# Antibody substitutions against holo-[acyl-carrier-protein] synthase

The target is holo-[acyl-carrier-protein] synthase from Alphaproteobacteria: MNPVGLGFDLVDLERFRLLYGDSDPDTLCRVFTPHELEVTAAGADRWHRLAARWAVKEAVLKVLGGMQDGMSWTDIELRTAPDGSPSVKLHRGASAKAQSLGITSWLVSISHTDNTVGAVTIGAST

The starting antibody Fv, numbered sequentially along each chain: VH: QITLKESGPTLVKPTQTLTLTCTFSGFSLSTGYRGISWIRQPPGKALEWLALIYGLGHKYNNPSLKSRLTVTKDTSKNQVVLTMTNMDPVDTATYYCARRDENYSFDYWGQGTLVTVSS VL: DIQMTQSPSSLSTSVGDRVTITCRASQGISNWLAWYQQKPGKAPKLLIYEANKLQSGVASRFSGSGSGTDFTFTISSLQPEDVATYFCQQADWDRSTFGQGTKLEIK

Predicted starting complex, target first:
């Protein structure tokens, strides 16, 4: 495994709630995939879980060199394995960009406090 | 046991609106990250994806047909309905409903219903 | 939208032969690719998902490989019941695109 790039992002939960807390469903759909919205739709910690997905999207985007034409936030999808470990799935423009960089796999780690969520991602080649 | 079944007219005249119902059992859209999709296949030709609806109601149509397609659901009846306007003989095909799994493949399919568009 | 180019369009081989079918995506799709078998008059049957994962209840002679743009489907030893059309599917969280299919026959 050879690292190609590393991305890191911190999300302030109060600011995140101000930006998206009263958003209509169409606004959330521009950022989060239907799968991401369905897995976070219930539970007391919904905003922590959405903020985690946002932090991962930002961290991945830093590895890809920023938002580019033909990309959207929904191209970067956070999944959770049955054991609880996070993983990244890319779509469309983000997948094409990662391939052009030689990235074949992603490592991701997430941590949070009551007020902050952080995500680290590494795009790697085999 | 997971099943899906398409129902609706088998003969439609040009310009009419087609309405097909997918009735499914053995799973619920409200308890999974799955969807129901409509897919058609003209005789002897490739499959064409038409539409998708998720359990929370997010819906997506094939862009080449977007203005002609409406997909809706009734979760209490385990039904998904496709409406396709302004039918033309080139729309003659077998119409399937299929379950879209969370890995984005179609793991269960209905038997299909042949819809013929002719005067 | 993403185009899926499948080859060959048809294939005729002998029982016991290794069969290889390919799909190429017009842009990178990671591992979002599935393979289906369809017999005449029947609905498609899912064989492989996420490029290389075997669907439950599917025989182990079927396999898939690849990522990015180039994908391969393999039957390790062709059986008489494998006569069918095989096609790939690219999926995204909303839309899907299907390959044109490969008709497989026995000589």
């Amino acid at each position: 495994m050879n690292p190609v790039g590393l991305g890191f992002d911190l999300v302030d939960l109060e600011r995140f709630r101000l930006l998206y807390g009263d958003s209509d469903p169409d606004t959330l759909c521009r950022v989060f995939t239907p799968h991401e919205l369905e897995v976070t739709a219930a539970g007391a910690d919904r905003w922590h879980r959405l903020a985690a997905r946002w932090a991962v999207k930002e961290a991945v985007l830093k590895v890809l060199g920023g938002m580019q034409d033909g990309m959207s936030w929904t191209d970067i999808e956070l999944r959770t394995a049955p054991d609880g470990s996070p993983s990244v799935k890319l779509h469309r423009g983000a997948s094409a960009k990662a391939q052009s960089l030689g990235i074949t796999s992603w490592l991701v780690s997430i941590s949070h406090t009551d007020n902050t969520v952080g995500a680290v991602t590494i795009g790697a080649s085999t | 046991q997971i099943t899906l079944k398409e129902s609706g007219p088998t003969l439609v005249k040009p310009t009419q609106t087609l309405t097909l119902t997918c009735t499914f059992s053995g799973f619920s859209l409200s308890t999974g990250y799955r969807g129901i999709s409509w897919i058609r296949q003209p005789p002897g030709k490739a499959l064409e994806w038409l539409a998708l609806i998720y359990g929370l109601g997010h819906k997506y149509n094939n862009p080449s047909l977007k203005s002609r397609l409406t997909v809706t659901k009734d979760t209490s009846k385990n039904q998904v309905v496709l409406t396709m306007t302004n039918m033309d003989p080139v729309d003659t095909a077998t119409y399937y409903c299929a379950r879209r799994d969370e890995n984005y493949s179609f793991d269960y399919w209905g038997q299909g219903t042949l819809v013929t568009v002719s005067s | 939208d993403i185009q899926m180019t499948q080859s060959p369009s048809s294939l005729s081989t002998s029982v016991g032969d290794r069969v290889t079918i390919t799909c190429r995506a017009s842009q990178g799709i990671s591992n979002w690719l599935a393979w289906y078998q369809q017999k005449p008059g029947k609905a498609p049957k899912l064989l492989i998902y996420e490029a290389n994962k075997l669907q439950s209840g599917v025989a182990s002679r079927f396999s898939g490989s690849g990522s990015g743009t180039d994908f391969t489907f393999t039957i390790s030893s062709l059986q008489p019941e494998d006569v069918a059309t095989y096609f790939c599917q690219q999926a995204d969280w909303d839309r899907s695109t299907f390959g044109q299919g490969t008709k497989l026959e026995i000589k």

Every structure and outcome here is a computed estimate, and none has been measured.

## Trial 1: heavy H58F

Would heavy H58F lose grip compared with the parent (the best design so far)?

Result: No, its predicted grip stays about the same. Histidine rests against target P34, while phenylalanine also reaches C29, L37 and E38. The wider contact brings no clear benefit here, and the starting design remains the parent.

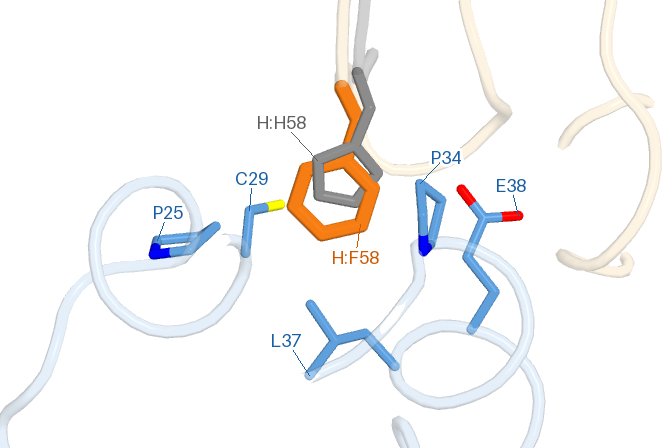
Heavy H58F, with the old side chain gray, the new one orange, and target P25, C29, P34, L37 and E38 blue. Only one of the repeated predictions is pictured each time, with dashes for its possible hydrogen bonds; some don't hold up in repeat predictions, and the text doesn't count them.

## Trial 2: heavy G32N

Does heavy G32N bring stronger binding than the parent's?

Result: No, modelled binding roughly matches the parent, which is kept. Glycine and asparagine both merely graze target E38, so the added amide apparently finds no useful partner.

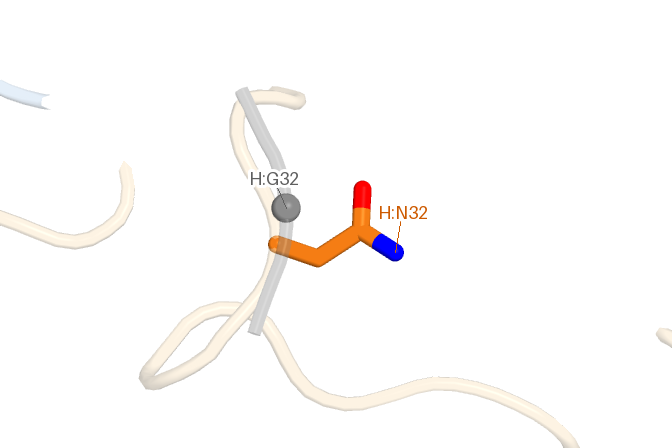
Heavy G32N, with no target residue near enough to draw.

## Trial 3: light G28R

Where does light G28R land relative to the parent?

Result: Far below it in the predictions, so glycine stays. Light G28 hydrogen-bonds through its backbone to target S95, whereas the variant has no reliable binding pose. A long, charged side chain may not fit here, or the loop may need glycine's flexibility.

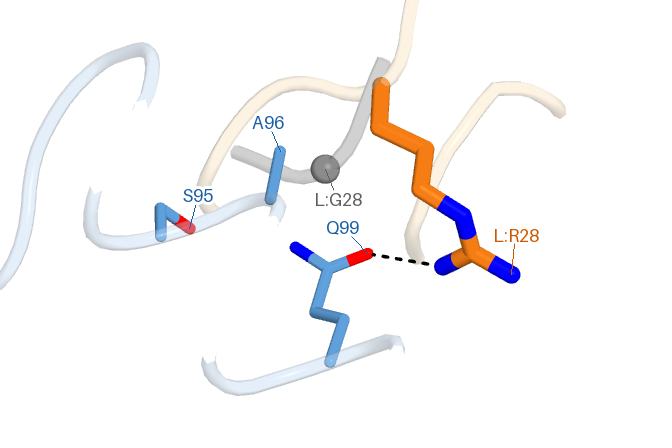
Light G28R beside target S95, A96 and Q99.

## Trial 4: heavy Y33F/G55E

Is heavy Y33F/G55E likely to compromise the hold on the target?

Result: Unlikely; the hold is expected to be similar, and the parent stands. Heavy Y33 lies against target H35, E38 and V39, and phenylalanine trades V39 for P34. Heavy E55 keeps glycine's backbone hydrogen bond to target E38.

Elsewhere, heavy L56 gains contact with target L37 and A41, and light E50 forms a salt bridge with target K89. Hydrogen bonds from light S30 to target S95 and light D92 to target H91 disappear, perhaps cancelling those gains.

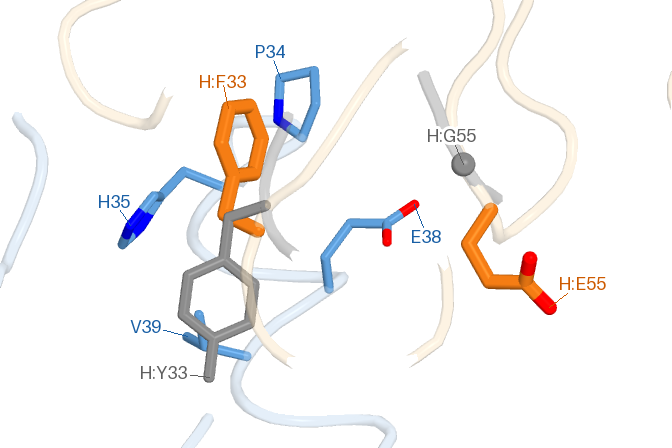
Heavy Y33F/G55E with target P34, H35, E38 and V39.

## Trial 5: heavy G32Y / light D92H

If heavy G32Y / light D92H were made, would it lose grip?

Result: Yes, its predicted grip loosens sharply, and the pair is dropped. In the parent, heavy G32 only brushes target E38, while light D92 hydrogen-bonds to target H91 and pairs with the charge of target R92. The variant cannot be placed with confidence. Losing the carboxylate is a plausible cause, but the bulky tyrosine could also contribute.

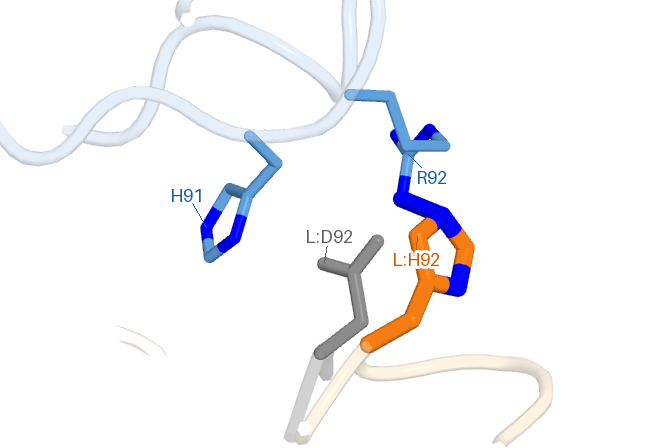
Light D92H beside target H91 and R92.

## Trial 6: heavy Y33L/Y54N

Does heavy Y33L/Y54N bind more strongly than the parent?

Result: No, computed binding weakens greatly, and the parent is retained. Heavy Y33 covers target H35, E38 and V39, and heavy Y54 leans on target P34. With both replaced, no dependable pose emerges. Aromatic rings pack well on proline, so Y54 may be missed, though neither substitution is tested alone.

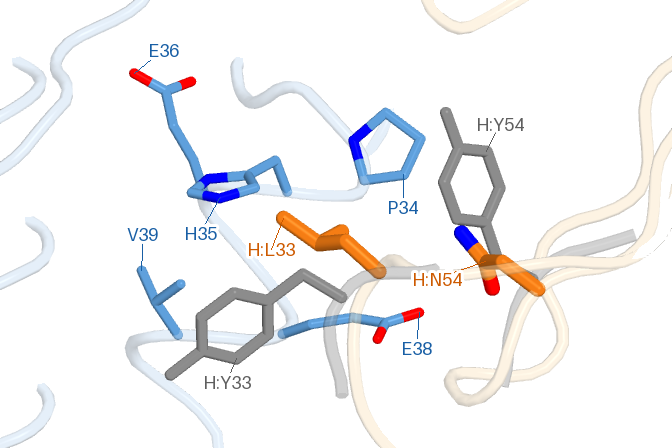
Heavy Y33L/Y54N laid onto the parent's pose, near target P34, H35, E36, E38 and V39.

## Trial 7: heavy G32L/G55H

Where does heavy G32L/G55H stand against the parent?

Result: Below it in predicted binding, so neither substitution is kept. Heavy L32, like glycine, hardly meets target E38. Heavy positions 55 and 56 both lose their backbone hydrogen bonds to that glutamate. Since glutamate at heavy 55 preserves these bonds in trial 4, glycine is not essential. Histidine in particular, or its pairing with leucine, may shift the loop.

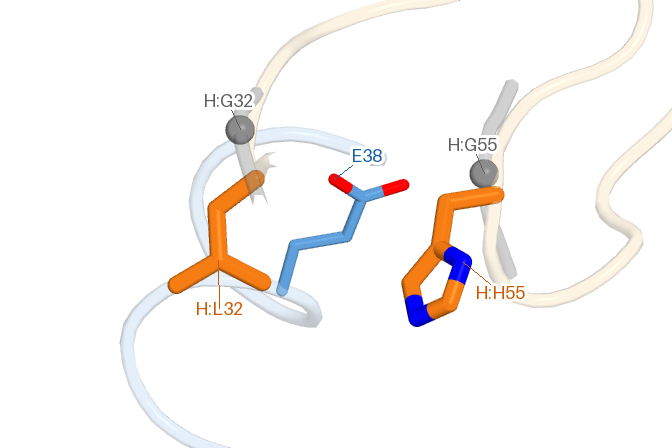
Heavy G32L/G55H around target E38.

## Trial 8: light R95W

Would light R95W be likely to compromise the hold?

Result: Probably not; the modelled hold is little changed, and the parent stays. Tryptophan removes a positive charge near target R92 but scarcely touches that residue. Heavy L56 gains contact with target A41, and target K89 gains a salt bridge with light E50 while nearing the like charge of light K53. Light S30 loses its backbone bond to target S95. These shifts may offset one another.

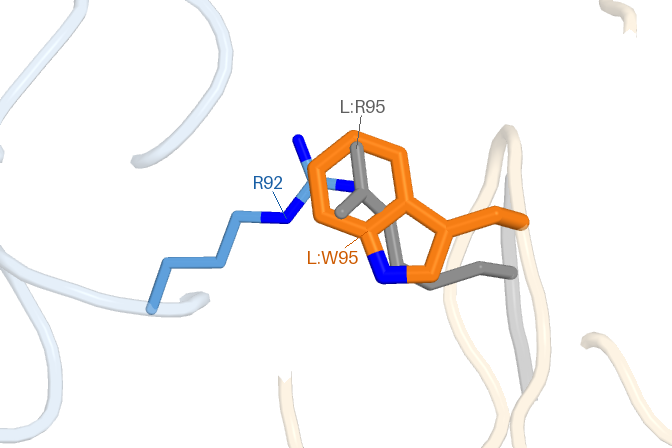
Light R95W next to target R92.

## Trial 9: light R95I

Would a light R95I variant lose grip on the target?

Result: No, about the same grip is predicted, so arginine remains. Isoleucine also removes the like charge beside target R92 and makes little contact. Taken with trial 8, this suggests that the repulsion costs little.

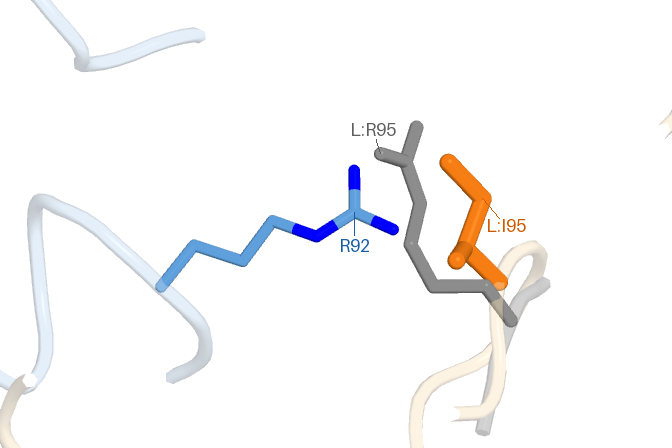
Light R95I next to target R92.

## Trial 10: heavy Y33K

Does heavy Y33K produce stronger binding than the parent's?

Result: No, predicted binding is far weaker, and lysine is rejected. Tyrosine's packing against target H35, E38 and V39 gives way to an uncertain pose. Although lysine could in principle pair with target E38, its flexible, charged side chain may be costly to bury in this partly nonpolar patch.

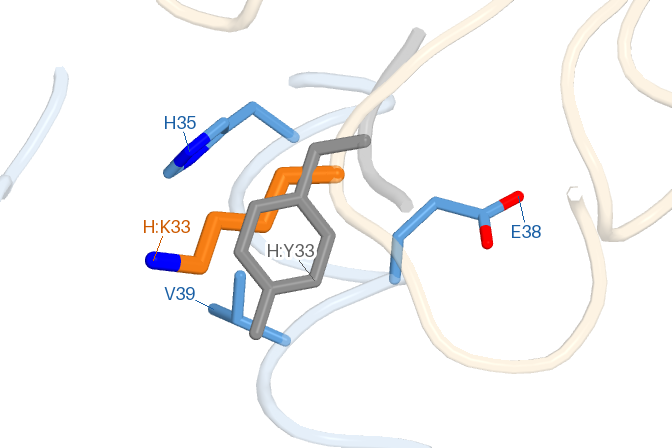
Heavy Y33K with target H35, E38 and V39.

## Trial 11: heavy Y33G / light D94S

Where does heavy Y33G / light D94S land relative to the parent?

Result: Above it in the predictions, and it becomes the new parent. Heavy G33 gives up the ring's packing and forms a backbone hydrogen bond to target E38, possibly because glycine lets the main chain approach. Light S94 replaces a salt bridge to target R92 with a hydrogen bond, and light D92 loses its bond to target H91. Neither substitution can be credited alone.

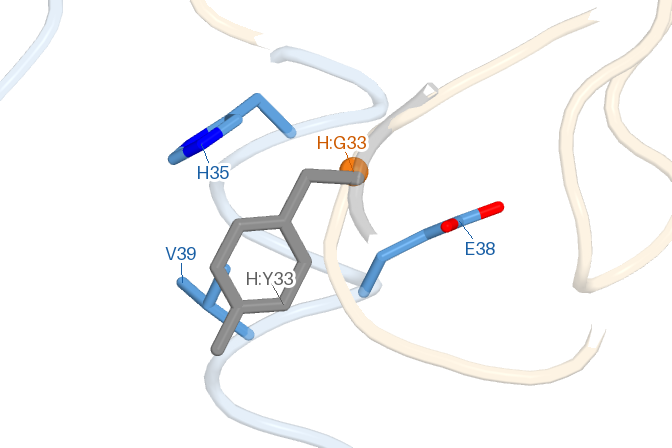
Heavy Y33G with target H35, E38 and V39.

## Trial 12: heavy H58F

On this parent, is heavy H58F likely to compromise the hold?

Result: Unlikely; the hold is expected to tighten, and F58 is carried forward. Histidine touches target P34 and L37, and phenylalanine adds C29 and E38. A nonpolar ring plausibly suits this largely hydrophobic patch. It reaches the same residues without benefit in trial 1, so its value seems to depend on the surrounding sequence in a way these contacts do not explain.

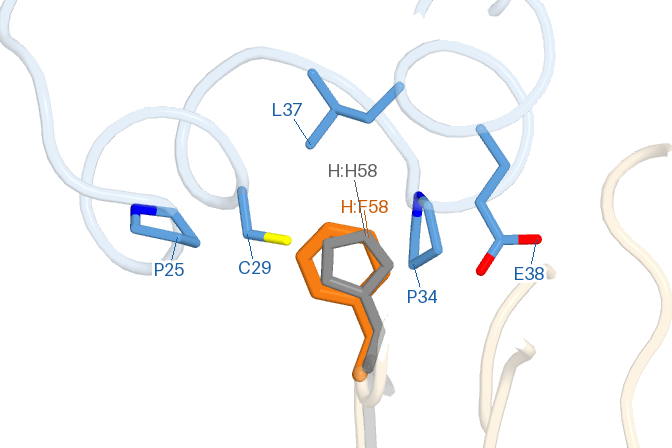
Heavy H58F among target P25, C29, P34, L37 and E38.

## Trial 13: heavy G32L

If heavy G32L were made alone, would the antibody lose grip?

Result: No, its computed grip holds about level, and the parent is unchanged. Glycine skims target H35 and V39, while leucine settles against target E38 to no clear advantage. This points toward heavy G55H as the difficulty in trial 7, although the parent there is different.

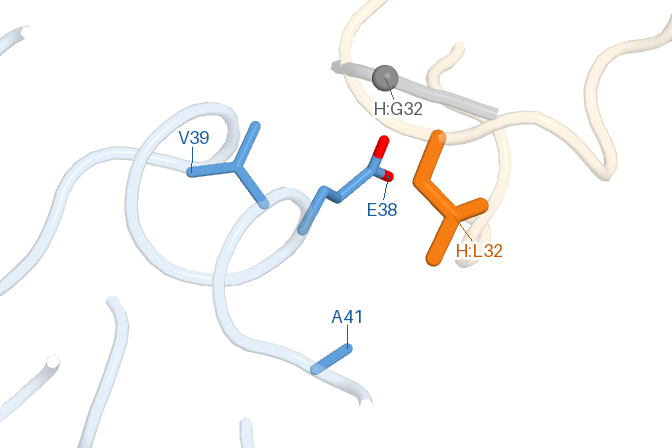
Heavy G32L near target E38, V39 and A41.

## Trial 14: light W32N

Does light W32N bring about stronger binding than the parent's?

Result: Yes, stronger binding is predicted, and this variant becomes the parent. Tryptophan lies against target K89 and H91 and hydrogen-bonds to H91 and the L90 backbone. Asparagine keeps the L90 bond and exchanges the rest for a hydrogen bond to K89.

Target K89 also gains packing from heavy Y104 and a salt bridge with light E50, suggesting that the small amide leaves room for other partners. At target S95, a side-chain hydrogen bond from light S30 replaces backbone bonds from light G28 and S30.

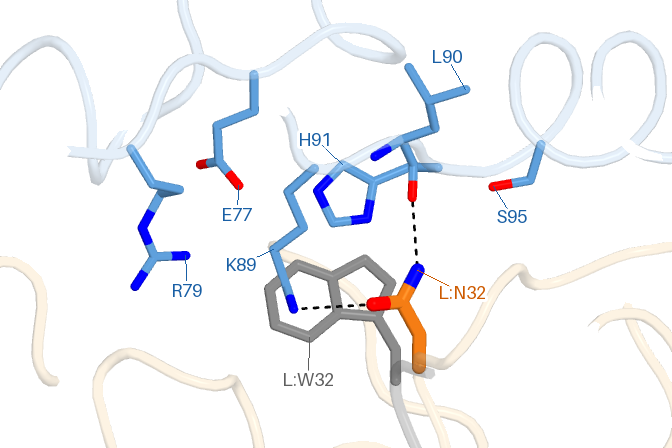
Light W32N with target E77, R79, K89, L90, H91 and S95.

## Trial 15: light I29T/W93S

Where does light I29T/W93S rank against the parent?

Result: Far below it in modelled binding, so the pair is discarded. Light I29 only grazes target S95, but light W93 nestles among target T33, P34, T74, H91 and R92 and hydrogen-bonds to the T74 backbone. The variant has no trustworthy pose. Serine probably cannot fill the indole's space, though threonine might also disturb its own loop.

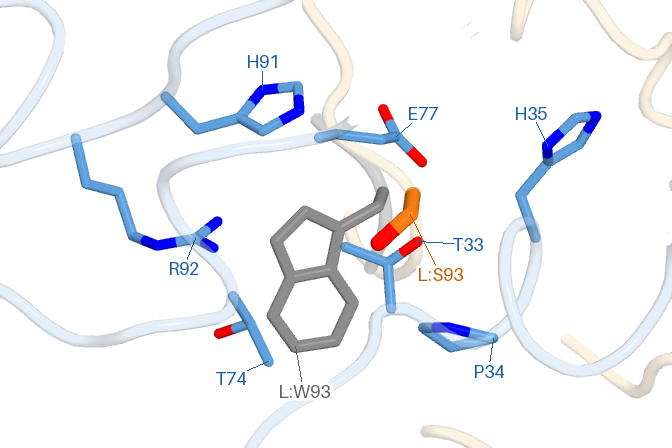
Light W93S among target T33, P34, T74, H91 and R92.

## Trial 16: light S30M

Is light S30M likely to compromise the hold on the target?

Result: Unlikely; the predicted hold is much the same, and serine stays. Methionine swaps serine's side-chain hydrogen bond to target S95 for a backbone one and rests on target K89 and L90. Light G28 and I29 also gain backbone bonds to target S95. The contacts do not explain why no advantage follows.

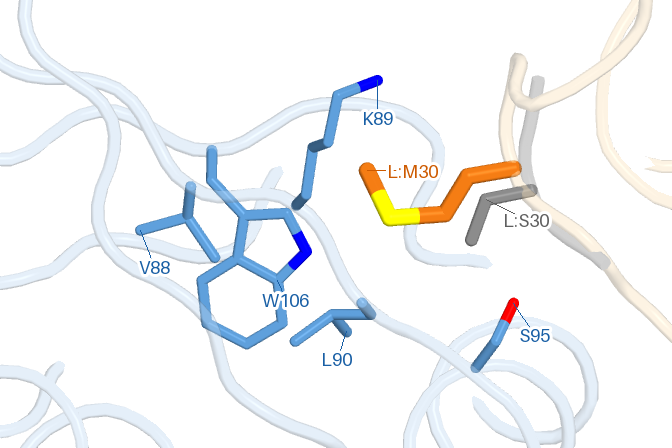
Light S30M near target V88, K89, L90, S95 and W106.

## Heavy Y33G/H58F with light W32N/D94S

The best design overall is the trial 14 variant, predicted to bind far better than the start and modelled with a confident interface: VH: QITLKESGPTLVKPTQTLTLTCTFSGFSLSTGGRGISWIRQPPGKALEWLALIYGLGFKYNNPSLKSRLTVTKDTSKNQVVLTMTNMDPVDTATYYCARRDENYSFDYWGQGTLVTVSS VL: DIQMTQSPSSLSTSVGDRVTITCRASQGISNNLAWYQQKPGKAPKLLIYEANKLQSGVASRFSGSGSGTDFTFTISSLQPEDVATYFCQQADWSRSTFGQGTKLEIK

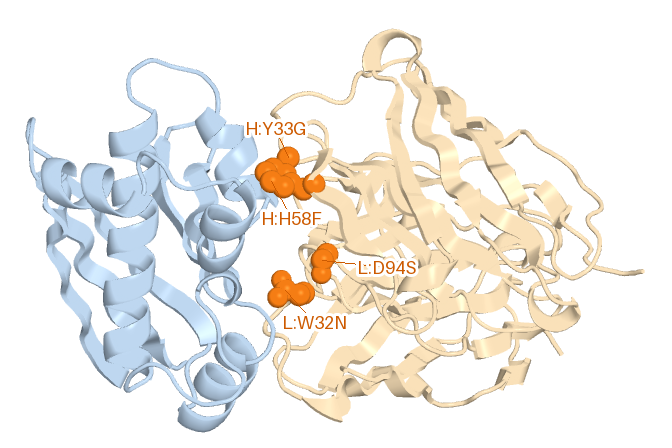
The final complex, with the target pale blue, the binder pale orange and side chains that differ from the start as orange spheres.

## What this target wants from a binder

Around target P34 and E38, the predictions favor close backbone contact flanked by aromatic rings. Heavy G33, G55 and L56 offer main-chain hydrogen bonds to the glutamate, while heavy Y54, F58 and Y60 and light W93 pack around the proline. Heavy E102 and Y104 extend the interface across target H35, E77, R79, K89 and H91.

Along target K89 to S95, they favor small polar or acidic partners: light N32 and E50 for target K89, light D92 and S94 for target R92, and light S30 for target S95, though methionine does about as well there. The single substitutions at heavy 32 and light 95 make little difference.

The predictions argue against arginine at light 28 and lysine at heavy 33. Less certainly, because the evidence comes from paired substitutions, they also disfavor histidine at heavy 55 and the loss of heavy Y54, light D92 or light W93.